# A helical minibinder against a GON domain-containing protein

The site on this GON domain-containing protein poses a mixed chemical problem. Tryptophans and prolines present broad nonpolar surfaces, while flexible, positively charged arginines and lysines lie close by. A binder has to accommodate both kinds of chemistry on one face.

Target sequence: MKNRNLVGRCGIYCGACFAYRGNVPKKAIELRNELKKERFRRIATAFEWVGDWSQFTRWLYWLSKLKCDGCQAGGGWPWCPVRKCSQKKGFISCAECEQMPCERLEWITRRYKRWNLQNLERIREVGIDRWLTEQARKVKSGFVAGETVAAIKR

Starting binder, 68 residues: GVDEIMEAMQGMNQKEQKKVMDSASEDQLSQIFSKAFEYIDKAESHFDEAAKTVAKFFIDAWVFGLFN

Structure prediction before any mutation:
């Protein structure tokens, strides 16, 4: 049986998300611990031209906190309108909603270049369990949600 | 409107910002999220201080657990 907690209400597969997988926050915690053990703050003071150590450690702290338990478990962005709407209607995901796609999905669809909508359509076509198997296989082959996010130009 | 709500949030502390978001309708939340994520996704080509303020609040809310 596939873990249905991995279906984001908006069509995101949580198994492909850095925050659910925990790889980014986990590595940030590990790096913070190693830098503390090596007393790197003392070294960083001597090499101030490399960059601002307090800004770096603040980023490292923020990265260490970006862990998510998944949309179905109450995770995801606070006040997410898609989660609130889906929960109120009693849906597992927006694939069950006759109004999909709707305006509430627009910001997600724009961010993930329609990947979320493709997922919701696939769920309608083959069901959640088959879709979860497909997504797990993609992640095992190296897929991450970040590959669908539009690149920020410099 | 939502523009006025987001502009007002620039002058609020995080407790006040939380109350605004707690009381917002689903339609208001949808519009607020759209504007905030437009900032997040297009930061180099977009200078909207209200959207930036809300985006910073979203990140702070996640990191500091202001809810849940």
């Amino acid at each position: 049986m596939k873990n249905r907690n991995l279906v984001g209400r908006c069509g995101i597969y949580c198994g492909a998300c850095f925050a659910y997988r925990g790889n980014v926050p986990k590595k940030a915690i590990e790096l913070r611990n190693e830098l503390k053990k090596e007393r790197f703050r003392r070294i960083a003071t001597a090499f101030e031209w490399v960059g601002d150590w307090s800004q770096f450690t603040r980023w490292l702290y923020w990265l260490s906190k970006l862990k998510c338990d998944g949309c179905q478990a109450g995770g995801g962005w606070p006040w997410c309108p898609v989660r609130k709407c889906s929960q109120k209607k009693g849906f597992i995901s927006c694939a069950e909603c006759e109004q999909m796609p709707c305006e509430r999905l627009e910001w997600i669809t724009r961010r993930y270049k329609r990947w979320n909508l493709q997922n919701l359509e696939r769920i309608r076509e083959v069901g959640i369990d088959r879709w979860l198997t497909e997504q797990a296989r993609k992640v095992k082959s190296g897929f991450v949600a970040g590959e669908t996010v539009a690149a920020i130009k410099r | 409107g939502v523009d006025e709500i987001m502009e007002a949030m620039q002058g609020m502390n995080q407790k006040e910002q939380k109350k605004v978001m707690d009381s917002a309708s689903e339609d208001q939340l949808s519009q607020i999220f759209s504007k905030a994520f437009e900032y997040i996704d297009k930061a180099e080509s977009h200078f909207d201080e209200a959207a930036k303020t809300v985006a910073k609040f979203f990140i702070d809310a996640w990191v500091f657990g202001l809810f849940n």

Nothing here has been assayed, and all structures and effects on binding are computed predictions. Each candidate is made from the working design, the best so far, and compared with it.

## Helix 3 at the margin of the interface

A36V is predicted to improve binding. Neither alanine nor valine at this helix 3 position keeps a steady contact with the target, so the contacts do not explain the gain. The replacement enters the working design.

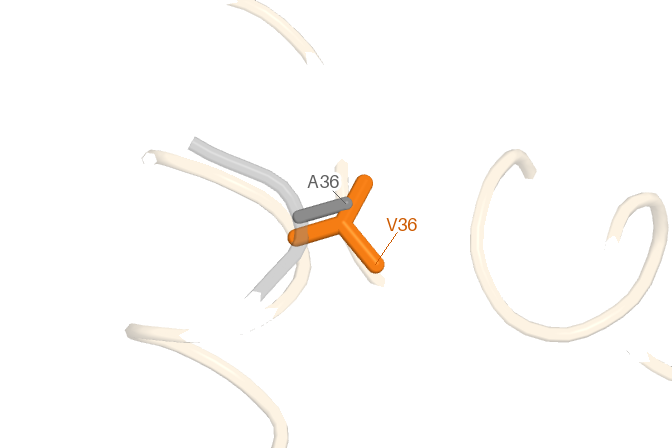
A36V is shown with the old side chain gray and the new one orange; target residues, blue in close-ups, are too distant to be drawn here. Here and below, any dashes link polar atoms that lie close in one sampled model; only those that persist from model to model count as bonds in the text.

I40V is predicted to leave binding about the same. Both side chains only graze target Arg111, which may be why shortening this one matters little. Binder Val63 gains contact with target Leu66, but Ile40 stays.

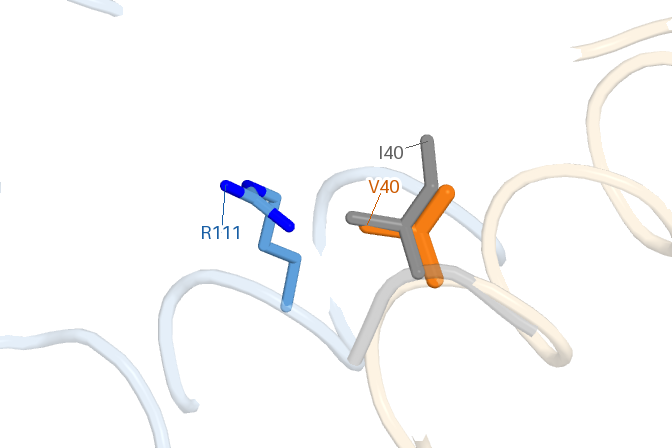
I40V is shown beside target Arg111.

## The tryptophan loop and its neighboring helices

F58L, in helix 4, is predicted to strengthen binding. Leucine rests against Trp77 and Trp79 in a target loop, as phenylalanine does, so an aromatic ring appears unnecessary here. Binder Phe37 gains contact with target Arg111, while binder Ala61 loses target Trp79. These exchanges offer no clear cause for the gain, and Leu58 is carried forward.

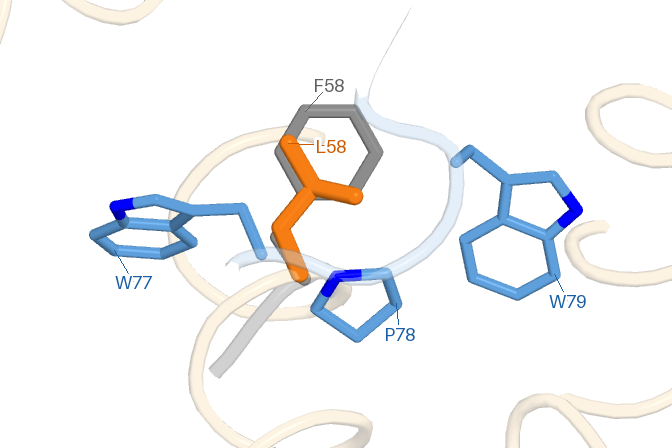
F58L is shown with target Trp77, Pro78 and Trp79.

Together, S30T+E38D in helix 3 are predicted to stabilize the complex. Thr30 keeps serine's contact with target Pro81 and adds packing and a hydrogen bond with target Arg104. Asp38 forms a salt bridge to target Arg110, where the longer glutamate has no lasting partner. Either arginine interaction could contribute, and both replacements are kept.

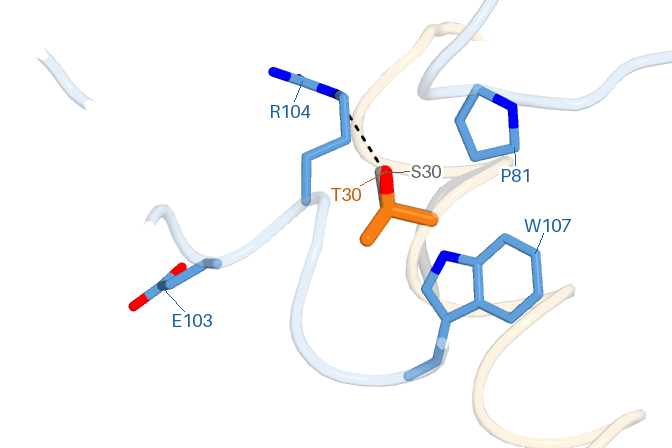
S30T is shown with target Pro81, Glu103, Arg104 and Trp107.

The candidate F33V+F57M is predicted to weaken binding greatly. Phe33, in helix 3, lies against target Trp77, Trp79, Cys80, Pro81 and Trp107, whereas valine reaches only Trp107. Met57, in helix 4, preserves the contact with target Trp79. Lost packing at position 33 is the likelier cause, though the pair does not isolate it. Neither is kept.

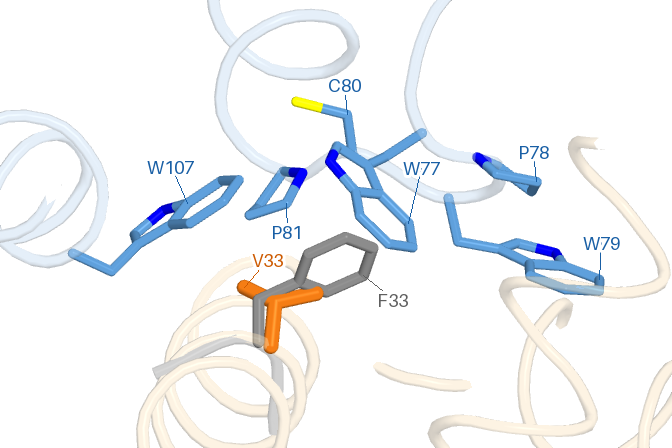
F33V is shown with target Trp77 through Pro81 and Trp107.

L29F, a helical turn from Phe33, is predicted to impair binding severely. The ring meets the same target residues as leucine: Trp79, Pro81 and Lys84. However, binder Thr30 loses its hydrogen bond to target Arg104, and binder Glu26 and Asp41 lose packing against target Cys85 and Arg111, respectively. The extra bulk may disturb the seating of helix 3, and Leu29 remains.

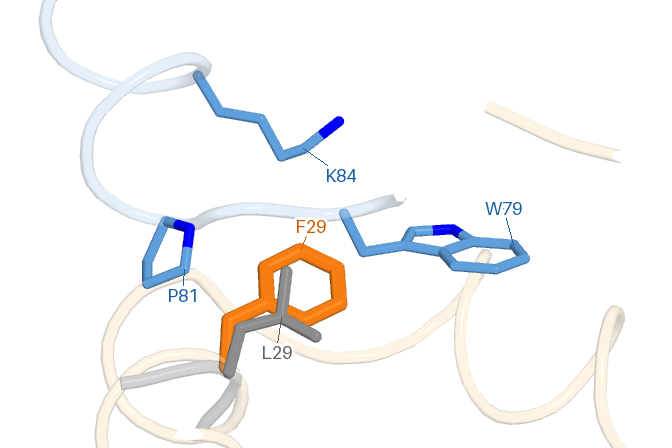
L29F is shown with target Trp79, Pro81 and Lys84.

## Polar positions on helices 3 and 4

D38Y is predicted to destabilize the complex. Tyrosine leans on target Arg110 but cannot reproduce aspartate's salt bridge. Although binder Ser34 gains a backbone hydrogen bond with that arginine, the short charged side chain seems the better partner. Asp38 is retained.

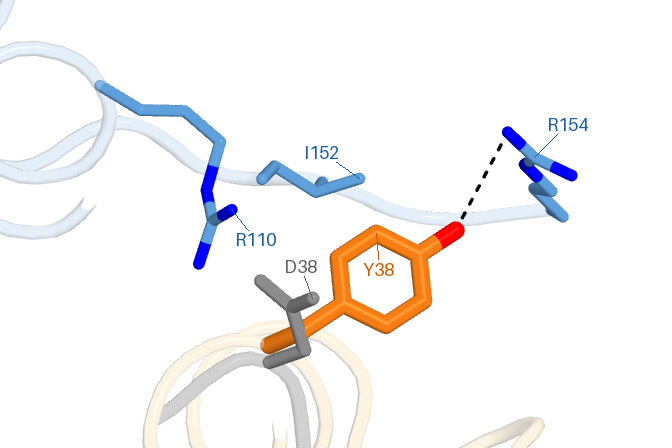
D38Y is shown with target Arg110, Ile152 and Arg154.

With D60Y, in helix 4, predicted binding is essentially unchanged. Both side chains merely brush target Trp62, so the ring finds little to cover. The binder's own Trp62 trades contacts with target Cys68 and Gly76 for a hydrogen bond to the backbone of target Lys67. Asp60 stays.

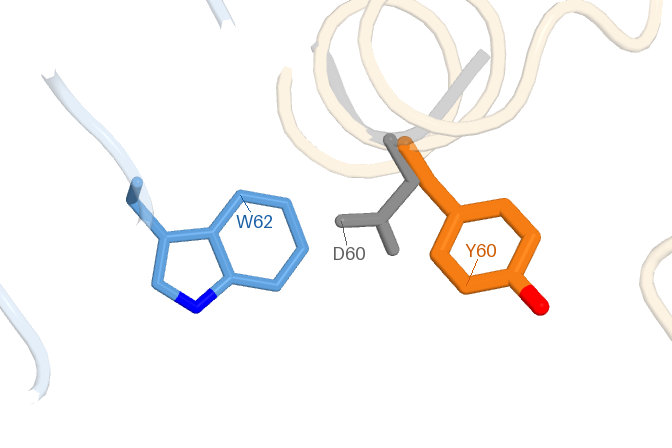
D60Y is shown beside target Trp62.

S34I is predicted to have little effect on binding. Serine's hydrogen bond to target Arg110 gives way to packing against target Glu106. Nearby in helix 3, binder Thr30 and Gln31 engage target Glu103, while Thr30 loses its hydrogen bond to target Arg104. Gains and losses plausibly cancel, and Ser34 remains.

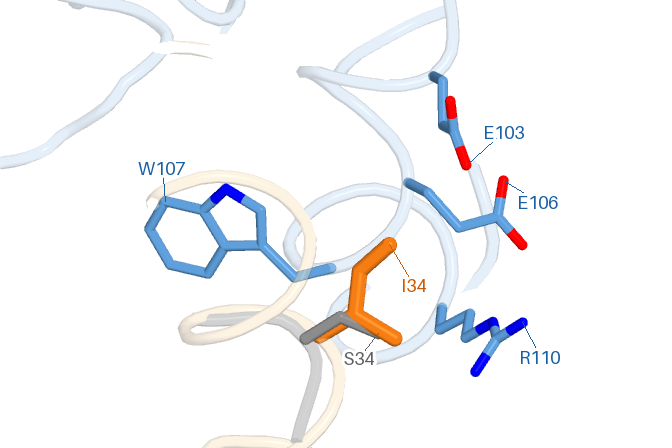
S34I is shown with target Glu103, Glu106, Trp107 and Arg110.

## Around the target's prolines

F33M is predicted to weaken binding. Methionine still reaches target Trp77, Pro81 and Trp107, but lacks phenylalanine's contacts with Trp79 and Cys80. This lone replacement suggests that hydrophobicity is not enough, and that the breadth of the ring matters. Phe33 is retained.

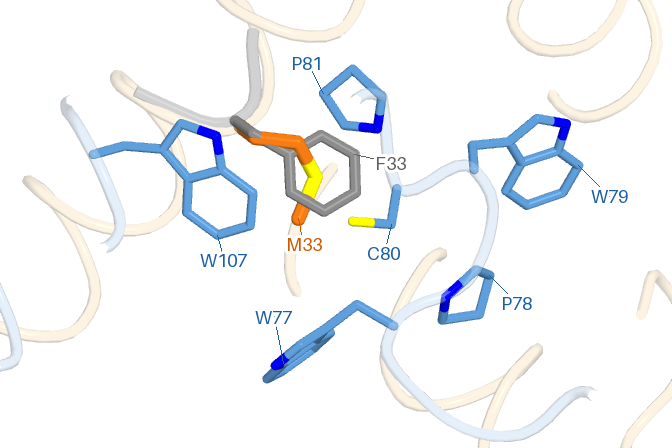
F33M is shown with target Trp77 through Pro81 and Trp107.

The loop replacements K42S+F67H are predicted to improve binding. Lys42 only skims target Ile152, and serine has no steady partner. His67 lies against target Pro78 and Trp79, like the phenylalanine it replaces. Binder Trp62 leaves target Cys68 and Gly76 to pack against target Lys67 and hydrogen-bond to its backbone. A similar shift accompanies D60Y without benefit, so the cause is unclear and neither replacement can be credited alone. Both join the working design.

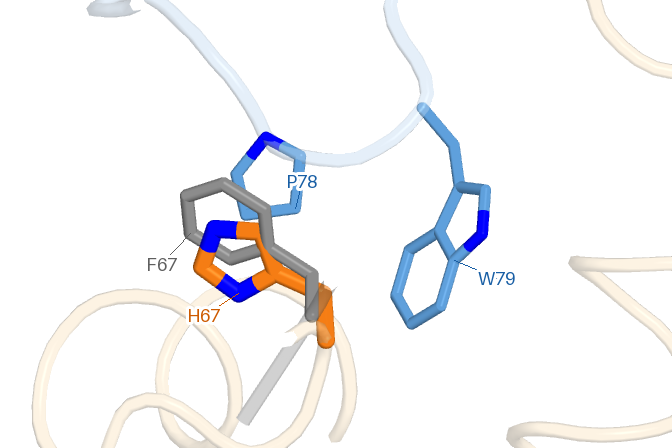
F67H is shown with target Pro78 and Trp79.

For E26D, in helix 3, the predicted stability of the complex hardly changes. Glutamate's packing against target Lys84 and Cys85 becomes salt bridges to target Lys84 and Lys88. Ion pairs must compete with hydration, which may limit their net value here. Glu26 stays.

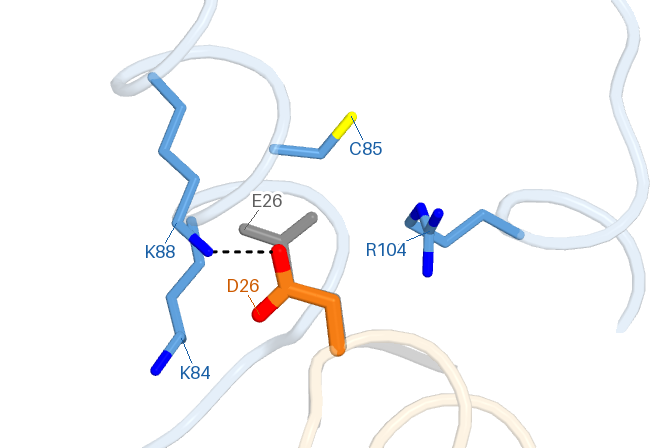
E26D is shown with target Lys84, Cys85, Lys88 and Arg104.

F33I+D41E is predicted to destabilize the complex substantially. Isoleucine, like methionine, holds target Trp77, Pro81 and Trp107 but gives up Trp79 and Cys80. Farther along helix 3, Glu41 preserves aspartate's salt bridge to target Arg111 without its packing. Both losses may contribute, and the candidate is set aside.

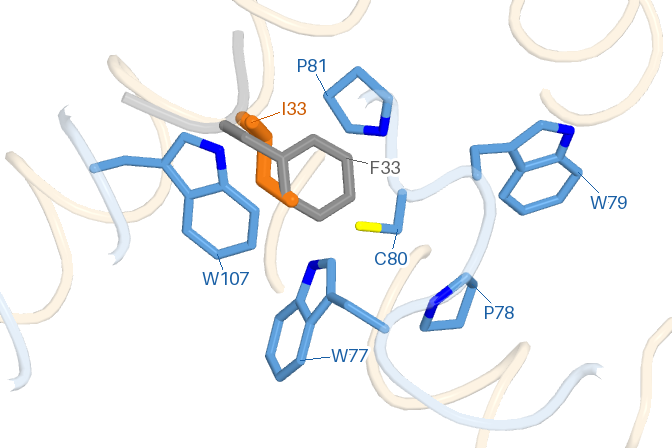
F33I is shown with target Trp77 through Pro81 and Trp107.

The combination F33D+E44L is predicted to impair binding greatly. Of phenylalanine's target partners, Asp33 keeps only Pro81. In the binder loop, Glu44 scarcely reaches target Lys153 and Arg154, and leucine finds no regular contact. The binder shifts, and its Phe37 loses target Trp77. A charge in the nonpolar patch is a plausible cause, though not isolated here. Neither replacement is adopted.

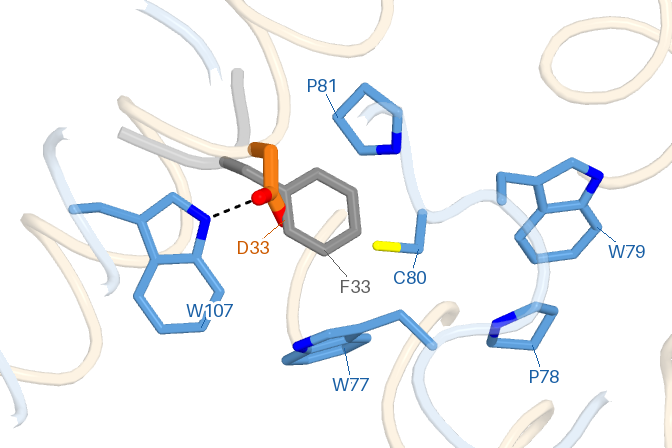
F33D is shown with target Trp77 through Pro81 and Trp107.

## Where nonpolar and basic surfaces meet

V63D, in helix 4, is predicted to weaken binding. Valine nestles against target Trp62, Lys65 and Leu66, whereas aspartate offers only a salt bridge to Lys65. Binder Trp62 also loses target Leu66, and binder Phe64 loses target Trp62. The ion pair apparently cannot repay the lost packing, so Val63 remains.

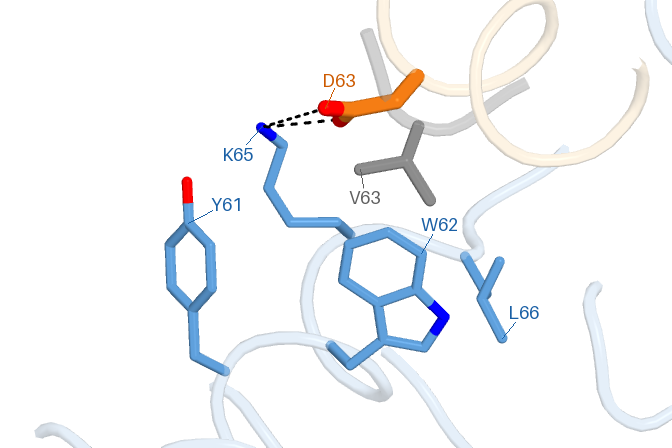
V63D is shown with target Tyr61, Trp62, Lys65 and Leu66.

D22W+F37D is predicted to destabilize the complex severely. In helix 2, Trp22 replaces aspartate's hydrogen bond to target Trp79 with packing. In helix 3, Asp37 still touches target Trp107 but trades phenylalanine's packing against target Trp77 and Arg111 for salt bridges to Arg110 and Arg111. The binder moves on the target. Either replacement could be responsible, and both are dropped.

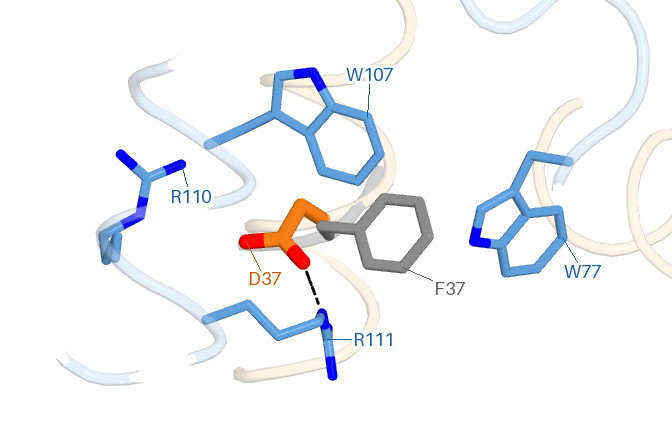
F37D is shown with target Trp77, Trp107, Arg110 and Arg111.

S34Y is predicted to leave binding much as it is. Tyrosine, like serine, hydrogen-bonds to target Arg110, and adds a backbone hydrogen bond there and packing against target Glu106, Trp107 and Arg110. Binder Thr30 loses target Pro81, perhaps offsetting these additions. The working design keeps Ser34.

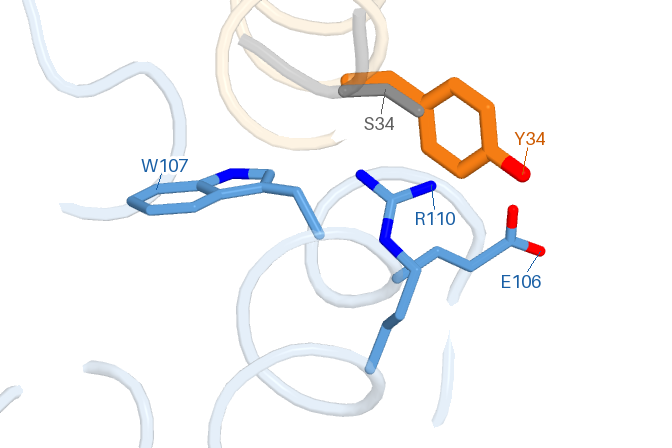
S34Y is shown with target Glu106, Trp107 and Arg110.

## The interface as a whole

The best design carries S30T+A36V+E38D+K42S+F58L+F67H. Together these replacements are predicted to improve binding greatly over the start, and the interface is modelled with confidence.

Final binder sequence: GVDEIMEAMQGMNQKEQKKVMDSASEDQLTQIFSKVFDYIDSAESHFDEAAKTVAKFLIDAWVFGLHN

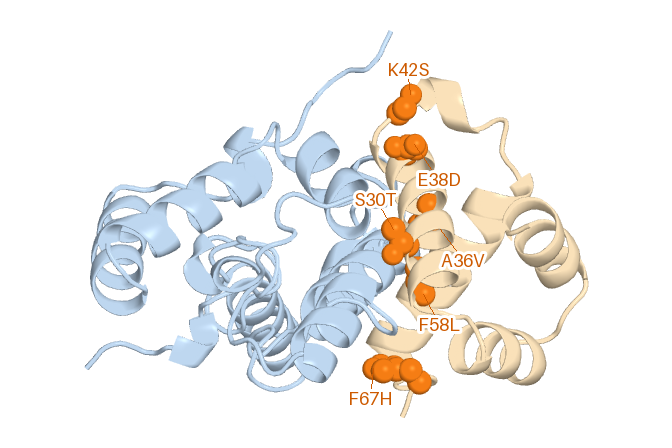
The final complex is shown with the target pale blue, the binder pale orange and the side chains that differ from the start as orange spheres.

The predictions favor a binder that covers target Trp77, Trp79, Pro81 and Trp107 with closely fitted nonpolar side chains. Phenylalanine at binder position 33 is the clearest preference, since every candidate that removes it fares worse. Phe37 extends this surface, although it is varied only in a pair. Leucine is favored over phenylalanine at positions 29 and 58, and valine over aspartate at position 63.

Around this core, the favored design meets target Arg104, Arg110 and Arg111 with short polar or acidic side chains: binder Asp27, Thr30, Asp38 and Asp41. Of these, only Asp38 is supported by a lone replacement. Binder positions 26, 34, 40 and 60 tolerate the alternatives tried. The predictions argue against losing the ring at position 33, adding bulk at position 29, and giving up nonpolar packing for a salt bridge merely because a lysine or arginine is within reach.